Shaping a minibinder against a copper amine oxidase-like domain-containing protein

The starting design is an 80-residue minibinder that lays its second strand along a strand of the target, a copper amine oxidase-like domain-containing protein from Bacillaceae. All structures and binding changes here are computed, not measured in a lab.

Target: MNQGYDTGVLLEEIYVFEIGDNRFGEVIVDNPLAVVLKNAKTSLTPTEVKLSIGDKHYIVDLRTLGIKPENVFKDIFFGGIIEYEVENNNLIARLAAQVSPSYSIGEVIIIYEYRDRMYQAKFVDFHPYK

Starting binder: RKLYDAEKPNFNVQEVGDDDIIVIRPRNSLDRQDFRRVIREMLEEILRDEGPKDPRDVAEELRRWLLLLRKDGGFFLRRQ

The two are predicted to dock like this:
């Protein structure tokens, strides 16, 4: 039903420009996937998922979720759905944490800050669904 | 979660902070042009002499130009 964009993959592109004095410059944004991979510790088996960011730990028994064990990935996949938004004047990236082709346990949220002439991650958190 | 419709504009233009303009689009957009190059060309034109200088006004103008582009990329209308 959903055509062209939503066969389990949605990747957004972002372009940032600084405007001033009749000129513009392009601003670099830290790659959100690289940010997640540096800040999160993960493990995934057919029966259990673990995700740690900073002092936060998320552990879920996958057997309660109705996911076929053979469909569970070898590790959490963050590269399938990446979205950007501006909220409260902050640039935000949201990366779905997929454990199987059809199931995500939540989103990793990156709040960026402008520092050293680029957008760098200020805060990385995990928001479980439910 | 965002779902992009093939029949609607495939981008968002937003302001952040005092000086920045952010353009967001799906990677697999139906737009067949080099989107980054097109944005840069539009910004060059918008920022030429006597155009708007406030980032909010620039973003508004860019939004308008990009909406004109959605019609099969064949309509790059210069402002003025």
């Amino acid at each position: 039903m959903n055509q062209g964009y939503d066969t389990g993959v949605l990747l957004e592109e972002i372009y940032v420009f600084e405007i001033g004095d009749n000129r513009f410059g392009e601003v670099i944004v830290d790659n959100p996937l690289a940010v997640v991979l540096k800040n999160a510790k993960t493990s995934l088996t057919p029966t259990e998922v673990k995700l740690s960011i900073g002092d936060k730990h998320y552990i879920v028994d996958l057997r309660t979720l109705g996911i076929k064990p053979e469909n569970v990935f070898k590790d959490i996949f963050f590269g399938g759905i990446i979205e950007y938004e501006v909220e409260n004047n902050n640039l935000i990236a949201r990366l779905a944490a997929q454990v199987s082709p059809s199931y995500s346990i939540g989103e990793v949220i990156i709040i960026y800050e402008y520092r050293d002439r680029m957008y760098q991650a200020k805060f990385v958190d995990f928001h479980p669904y439910k | 979660r965002k779902l992009y419709d093939a029949e609607k504009p495939n981008f968002n233009v937003q302001e952040v902070g005092d000086d920045d303009i952010i353009v967001i689009r799906p990677r697999n957009s139906l737009d067949r042009q080099d989107f980054r190059r097109v944005i840069r060309e539009m910004l060059e034109e918008i920022l030429r002499d006597e155009g708007p200088k406030d980032p909010r006004d620039v973003a508004e103008e860019l939004r308008r130009w990009l909406l004109l582009l959605r019609k099969d990329g064949g309509f790059f209308l210069r402002r003025q």

The paired strands share backbone hydrogen bonds along target L11 to I19. On one side, the binder's first helix covers target Y15, F17 and F24. On the other, its strands meet target I14, V16 and V86. Each step mutates the baseline, the best binder so far, and is compared with it.

Binder V23 pairs with target Y15, N28 sits in a loop without steady contact, and I39 in the first helix rests on target Y15 and F17. What's the likely effect of V23F, N28M and I39L? A loss in binding is predicted. L39 keeps its partners and M28 finds none, but the pose shifts and F23 lies against target I14, V16, V86, L91 and Y119. Binder K2 and Y4 lose their bonds to target E12. Accommodating the ring may cost more than its packing repays.

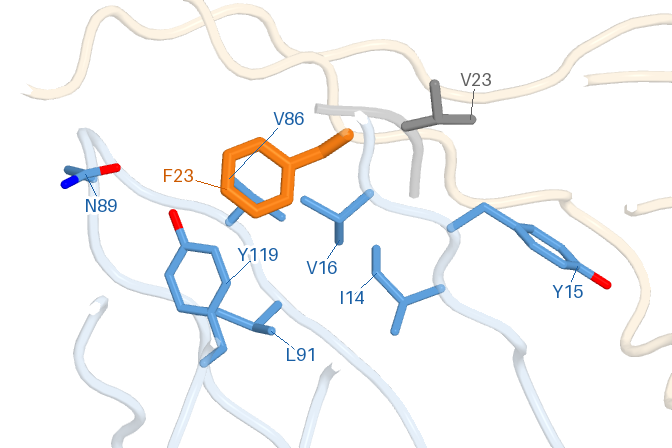
V23F near target I14, V16 and V86, with the old binder overlaid on the new pose, the old side chain gray, the new one orange and target residues blue. These views use one predicted model apiece and draw its polar contacts as dashes; only those that persist from model to model count as bonds in the text.

In the binder's opening loop, R1 grazes target I81 and E83, while Y4 touches target L10 and hydrogen-bonds to E12. Helix residue R36 lies on target Y15 and forms a salt bridge with E26. If the binder carried R1Q, Y4E and R36Y, would binding get stronger? No, it is predicted to weaken sharply, with no reliable pose. Removing positive charges and adding a negative one probably suits this acidic surface poorly.

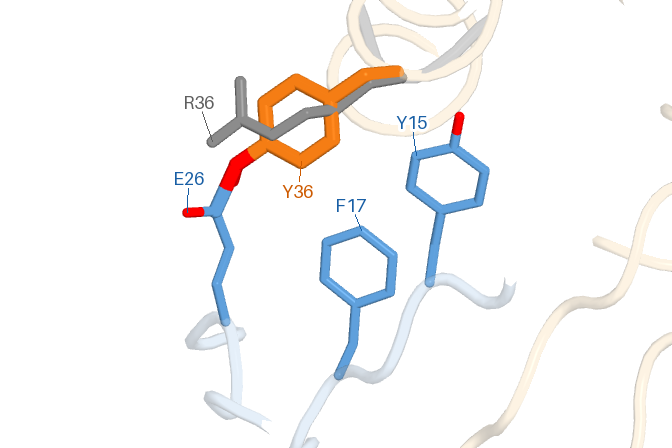
R36Y with target Y15, F17 and E26.

Along the binder's first helix, F35 contacts target Y15, L43 contacts F17 and F24, and L47 contacts I19, N22, R23 and F24. Assume F35K, L43M and L47V are introduced. Is binding predicted to drop? Yes, steeply, and the binder's placement becomes uncertain. A new charge and a shorter side chain plausibly spoil the hydrophobic face together.

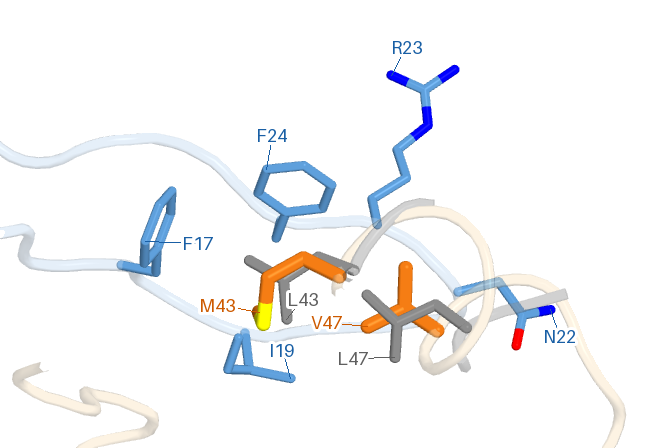
L47V and L43M with target F17, I19 and F24.

P26, ending the binder's second strand, only brushes target L10, L11 and E12. What's the likely effect of P26A? A gain in binding is predicted, so this becomes the baseline. A26 pairs with target E13 and the strand slides by one residue: binder 20, 22 and 24 now pair with target I19, F17 and Y15. Proline lacks a backbone NH, so replacing it probably frees the strand to bond in new ways.

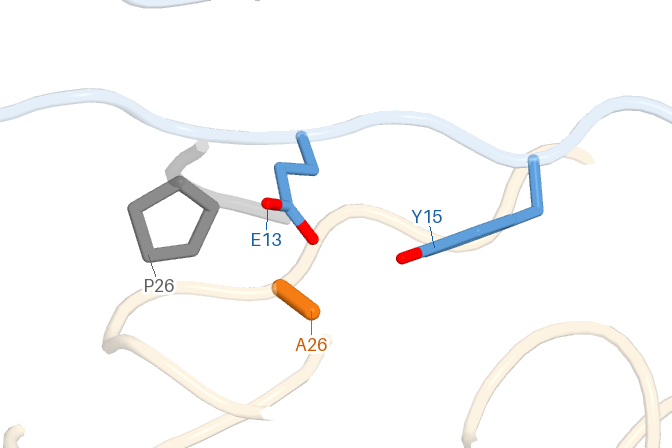
P26A with target E13 and Y15, the old binder overlaid on the new pose.

Binder A26 pairs with target E13, while in the helix L43 meets target F17 and F24, and E44 meets F24. Would A26R, L43F and E44L strengthen binding? No, it is expected to weaken instead. R26 adds a salt bridge to target E13, F43 also reaches I19, and L44 stays on F24. However, binder R25 and R32 lose packing against the target strand, so the larger side chains may disturb their neighbours.

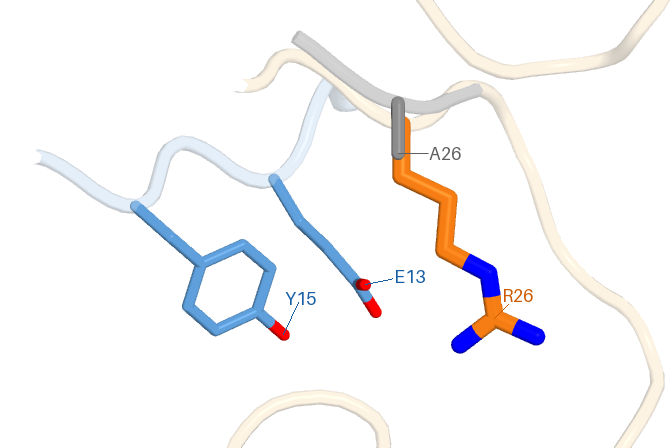
A26R with target E13 and Y15.

Binder strand residue I22 pairs with target F17 and touches I19, N28 has no steady partner, and E44 leans on target F24. Assume I22V, N28K and E44S are introduced. Is binding predicted to drop? Yes, it is. K28 gains target L11 and E13, but V22 no longer reaches I19, S44 hardly meets F24, and binder R27 loses a salt bridge to target E12. In this alignment the losses apparently outweigh the gain.

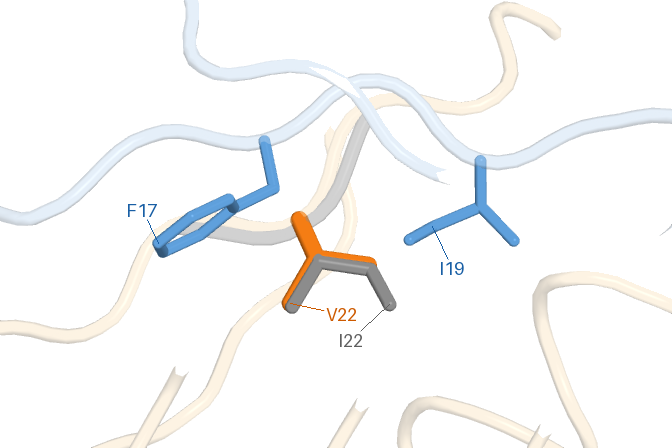
I22V with target F17 and I19.

V58, in the binder's second helix, rests against target I19. What's the likely effect of V58M? A loss in binding is expected. M58 still touches target I19, while binder R32 leaves target Y15. A compact side chain may fit better than flexible methionine, though the contacts offer little explanation.

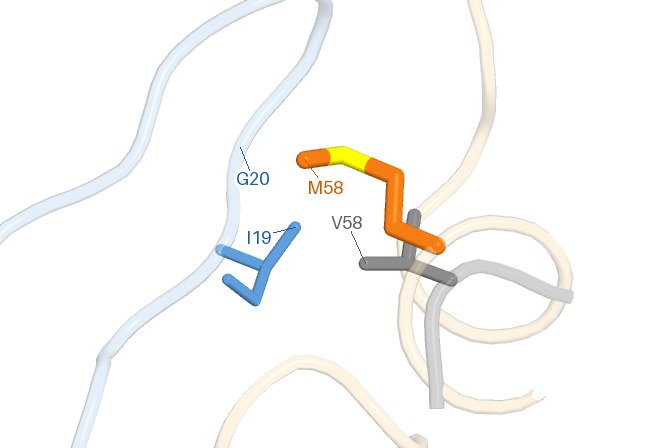
V58M with target I19 and G20.

Binder loop residue K8 has no steady contact, strand residue I24 pairs with target Y15 and touches F17, and loop residue D49 hydrogen-bonds through its backbone to target N22. Would K8Y, I24W and D49N make binding stronger? No, it is predicted to become much weaker. The pose shifts, W24 trades its partners for target I14, and neither Y8 nor N49 holds a contact. Tryptophan may be too bulky for this strand position.

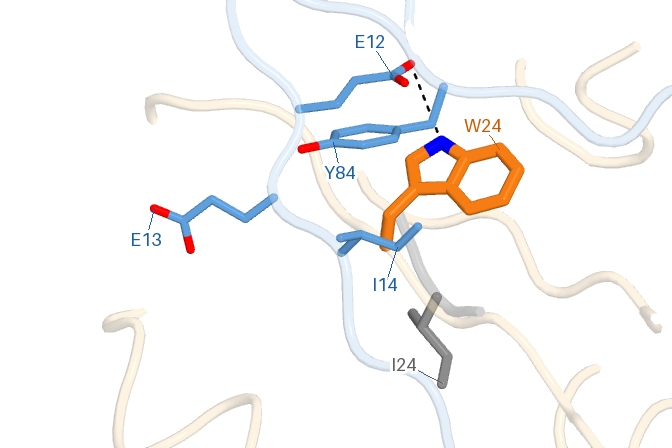
I24W with target E13, I14 and Y84, the old binder overlaid on the new pose.

Binder loop residue L30 has no steady partner, helix residue L47 covers target N22, R23 and F24, and the backbone of loop residue G51 bonds to target N22. Assume L30R, L47Y and G51H are introduced. Is binding predicted to drop? Yes, a drop is predicted. Y47 adds a hydrogen bond to target G20, but H51 loses the bond to N22, R30 stays unengaged, and binder R25 loses its salt bridge to target E12. Extra bulk may unsettle the fit around this target loop.

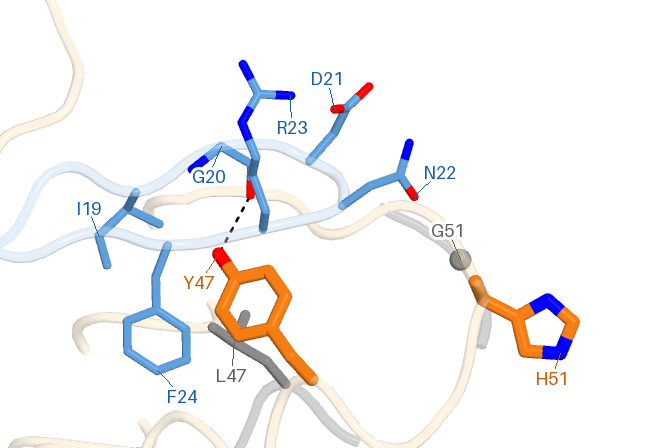
L47Y and G51H with target G20, N22 and F24.

V16, on the binder's first strand, contacts target V86 and N89. Binder F35 sits on target Y15, and G51 bonds to target N22. What's the likely effect of V16K, F35Y and G51D? Binding is predicted to weaken. Y35 and D51 preserve their contacts, but K16 leaves target V86 and only skims N89 and Y119. Losing that hydrophobic contact is a plausible cause.

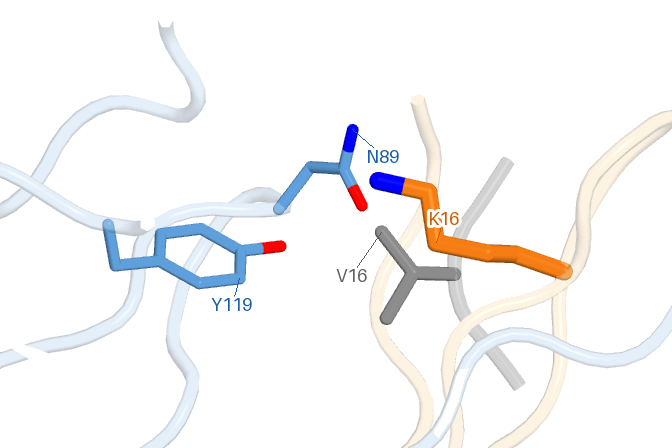
V16K with target N89 and Y119, the old binder overlaid on the new pose.

E60, in the binder's second helix, makes no lasting target contact. If the binder carried E60A, would binding get stronger? No, it is predicted to stay about the same, and the baseline keeps E60. Alanine makes no contact either, so the position probably matters little to the interface.

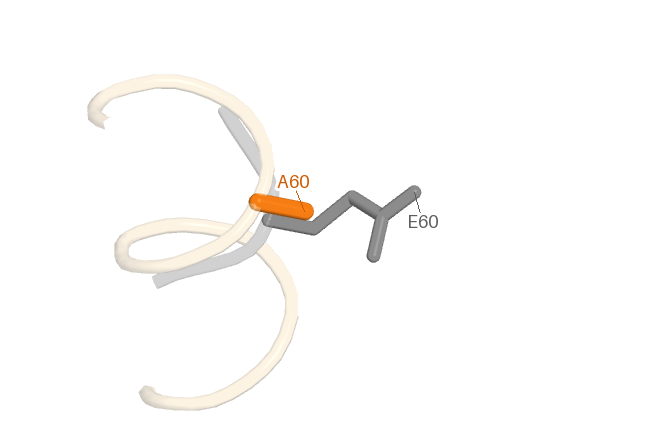
E60A, with no target residue near enough to draw.

Binder loop residues L30 and E50 lack steady partners, while E44 touches target F24. Assume L30A, E44D and E50I are introduced. Is binding predicted to drop? Yes, it is predicted to fall. D44 retains target F24, A30 and I50 stay unengaged, and binder R36 stops packing against target E26. These small changes do not clearly explain the result.

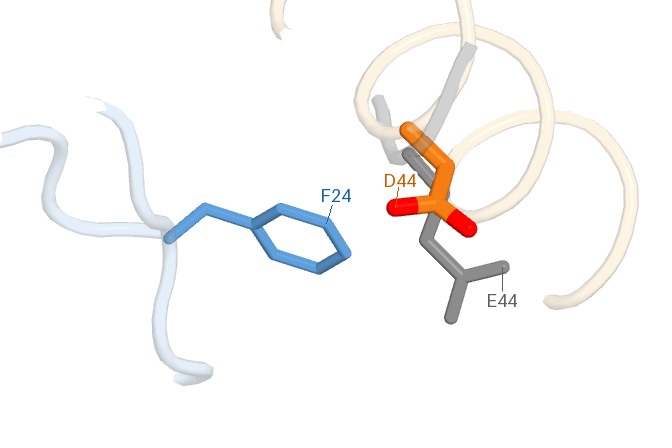
E44D with target F24.

Binder I24 pairs with target Y15 and touches F17, and L30 has no steady contact. Loop residue R32 lies on target E13 and Y15 and bonds to the backbone of I14. What's the likely effect of I24Y, L30M and R32Y? A loss in binding is predicted. The pose shifts and Y24 moves to target I14 and Y84, while M30 and Y32 hold nothing. As with tryptophan, a ring at 24 may disrupt the alignment, though losing R32 could matter too.

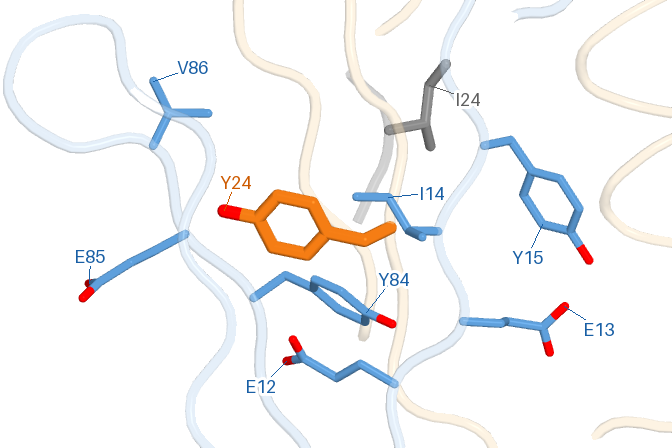
I24Y with target I14, Y15 and Y84.

On the binder strand, D20 pairs with target I19, while R25 contacts target I14 and Y84 and forms a salt bridge with E12. Binder D49 bonds to target N22. Would D20H, R25Y and D49L strengthen binding? No, it is expected to weaken. H20 keeps its pairing and Y25 lies on target I14, Y84 and E85, but the salt bridge and the bond to N22 disappear. The new packing probably cannot replace them.

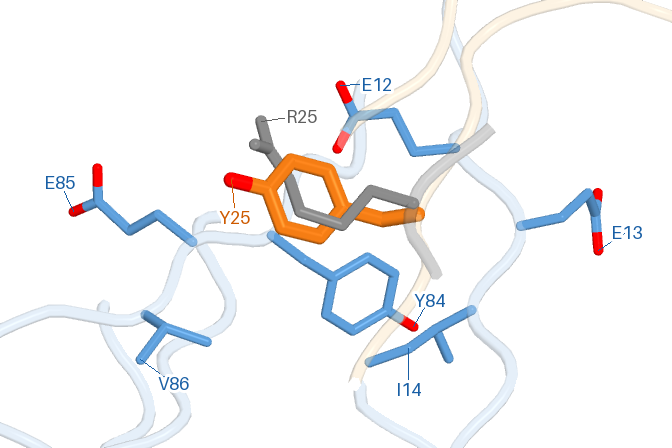
R25Y with target E12, I14 and Y84.

Binder D20 pairs with target I19, R32 touches target E13, I14 and Y15, and I39 covers target Y15 and F17. Assume D20N, R32K and I39L are introduced. Is binding predicted to drop? No, it's predicted to rise, and all three join the baseline. N20 and L39 keep their contacts, while K32 trades the bond to target I14 for a salt bridge with E13. That bridge and one fewer negative charge may suit the acidic strand, but no mutation can be credited alone.

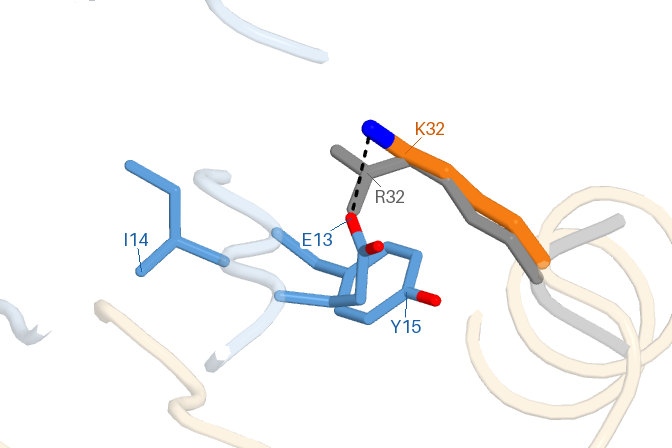
R32K with target E13, I14 and Y15.

Binder L39 now rests on target Y15 and F17. What's the likely effect of L39A? A loss in binding is expected. A39 reaches neither ring, and binder K32 also leaves target Y15. Alanine appears too short to fill the space that isoleucine and leucine occupy.

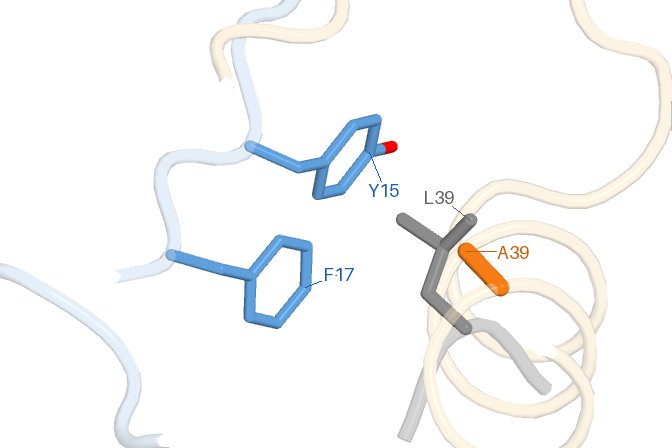
L39A with target Y15 and F17.

Binder I22 pairs with target F17 and touches I19, R25 engages target E12, I14 and Y84, and E44 meets target F24. If the binder carried I22V, R25I and E44S, would binding get stronger? Yes, it is predicted to, and all three are kept. The strand returns to its starting alignment, with V22 against target I14, V16 and V86 and I25 paired with E13. S44 only grazes target F24. I22V and E44S earlier accompanied a predicted loss, so their value may depend on having strand-favoring isoleucine at 25 or on the intervening mutations.

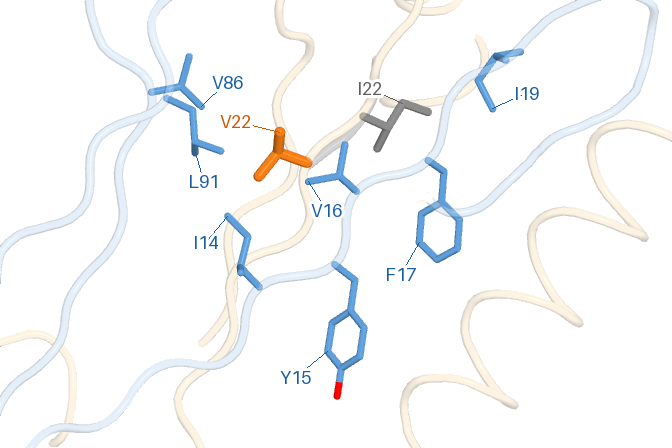
I22V with target I14, V16 and V86.

The best design overall carries D20N, I22V, R25I, P26A, R32K, I39L and E44S. It has a confidently modelled interface and is predicted to bind far better than the start.

Final binder: RKLYDAEKPNFNVQEVGDDNIVVIIARNSLDKQDFRRVLREMLSEILRDEGPKDPRDVAEELRRWLLLLRKDGGFFLRRQ

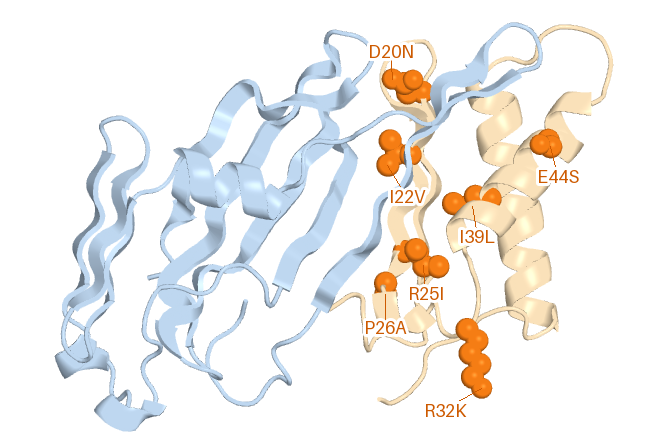
The final complex, with the target pale blue, the binder pale orange and side chains that differ from the start as orange spheres.

The predictions favor a binder that extends the target's sheet, with binder 19, 21, 23, 25 and 27 pairing with target I19, F17, Y15, E13 and L11. That strand does best with branched hydrophobic residues from 21 to 25 and alanine rather than proline at 26. Binder V16, V22 and I24 cover the patch around target I14 and V86, and compact V58 meets target I19.

On the first helix, the favored designs keep substantial hydrophobic side chains, F35, L39, L43 and L47, over target Y15, F17 and F24. Positive residues meet the acids, with binder R27 at target E13 and binder R36 and R40 at target E26. The predictions discourage alanine at binder 39 and methionine at 58. Less certainly, since these came with other mutations, they also discourage rings at 23 to 25, lysine at 16 or 35, and the loss of R36.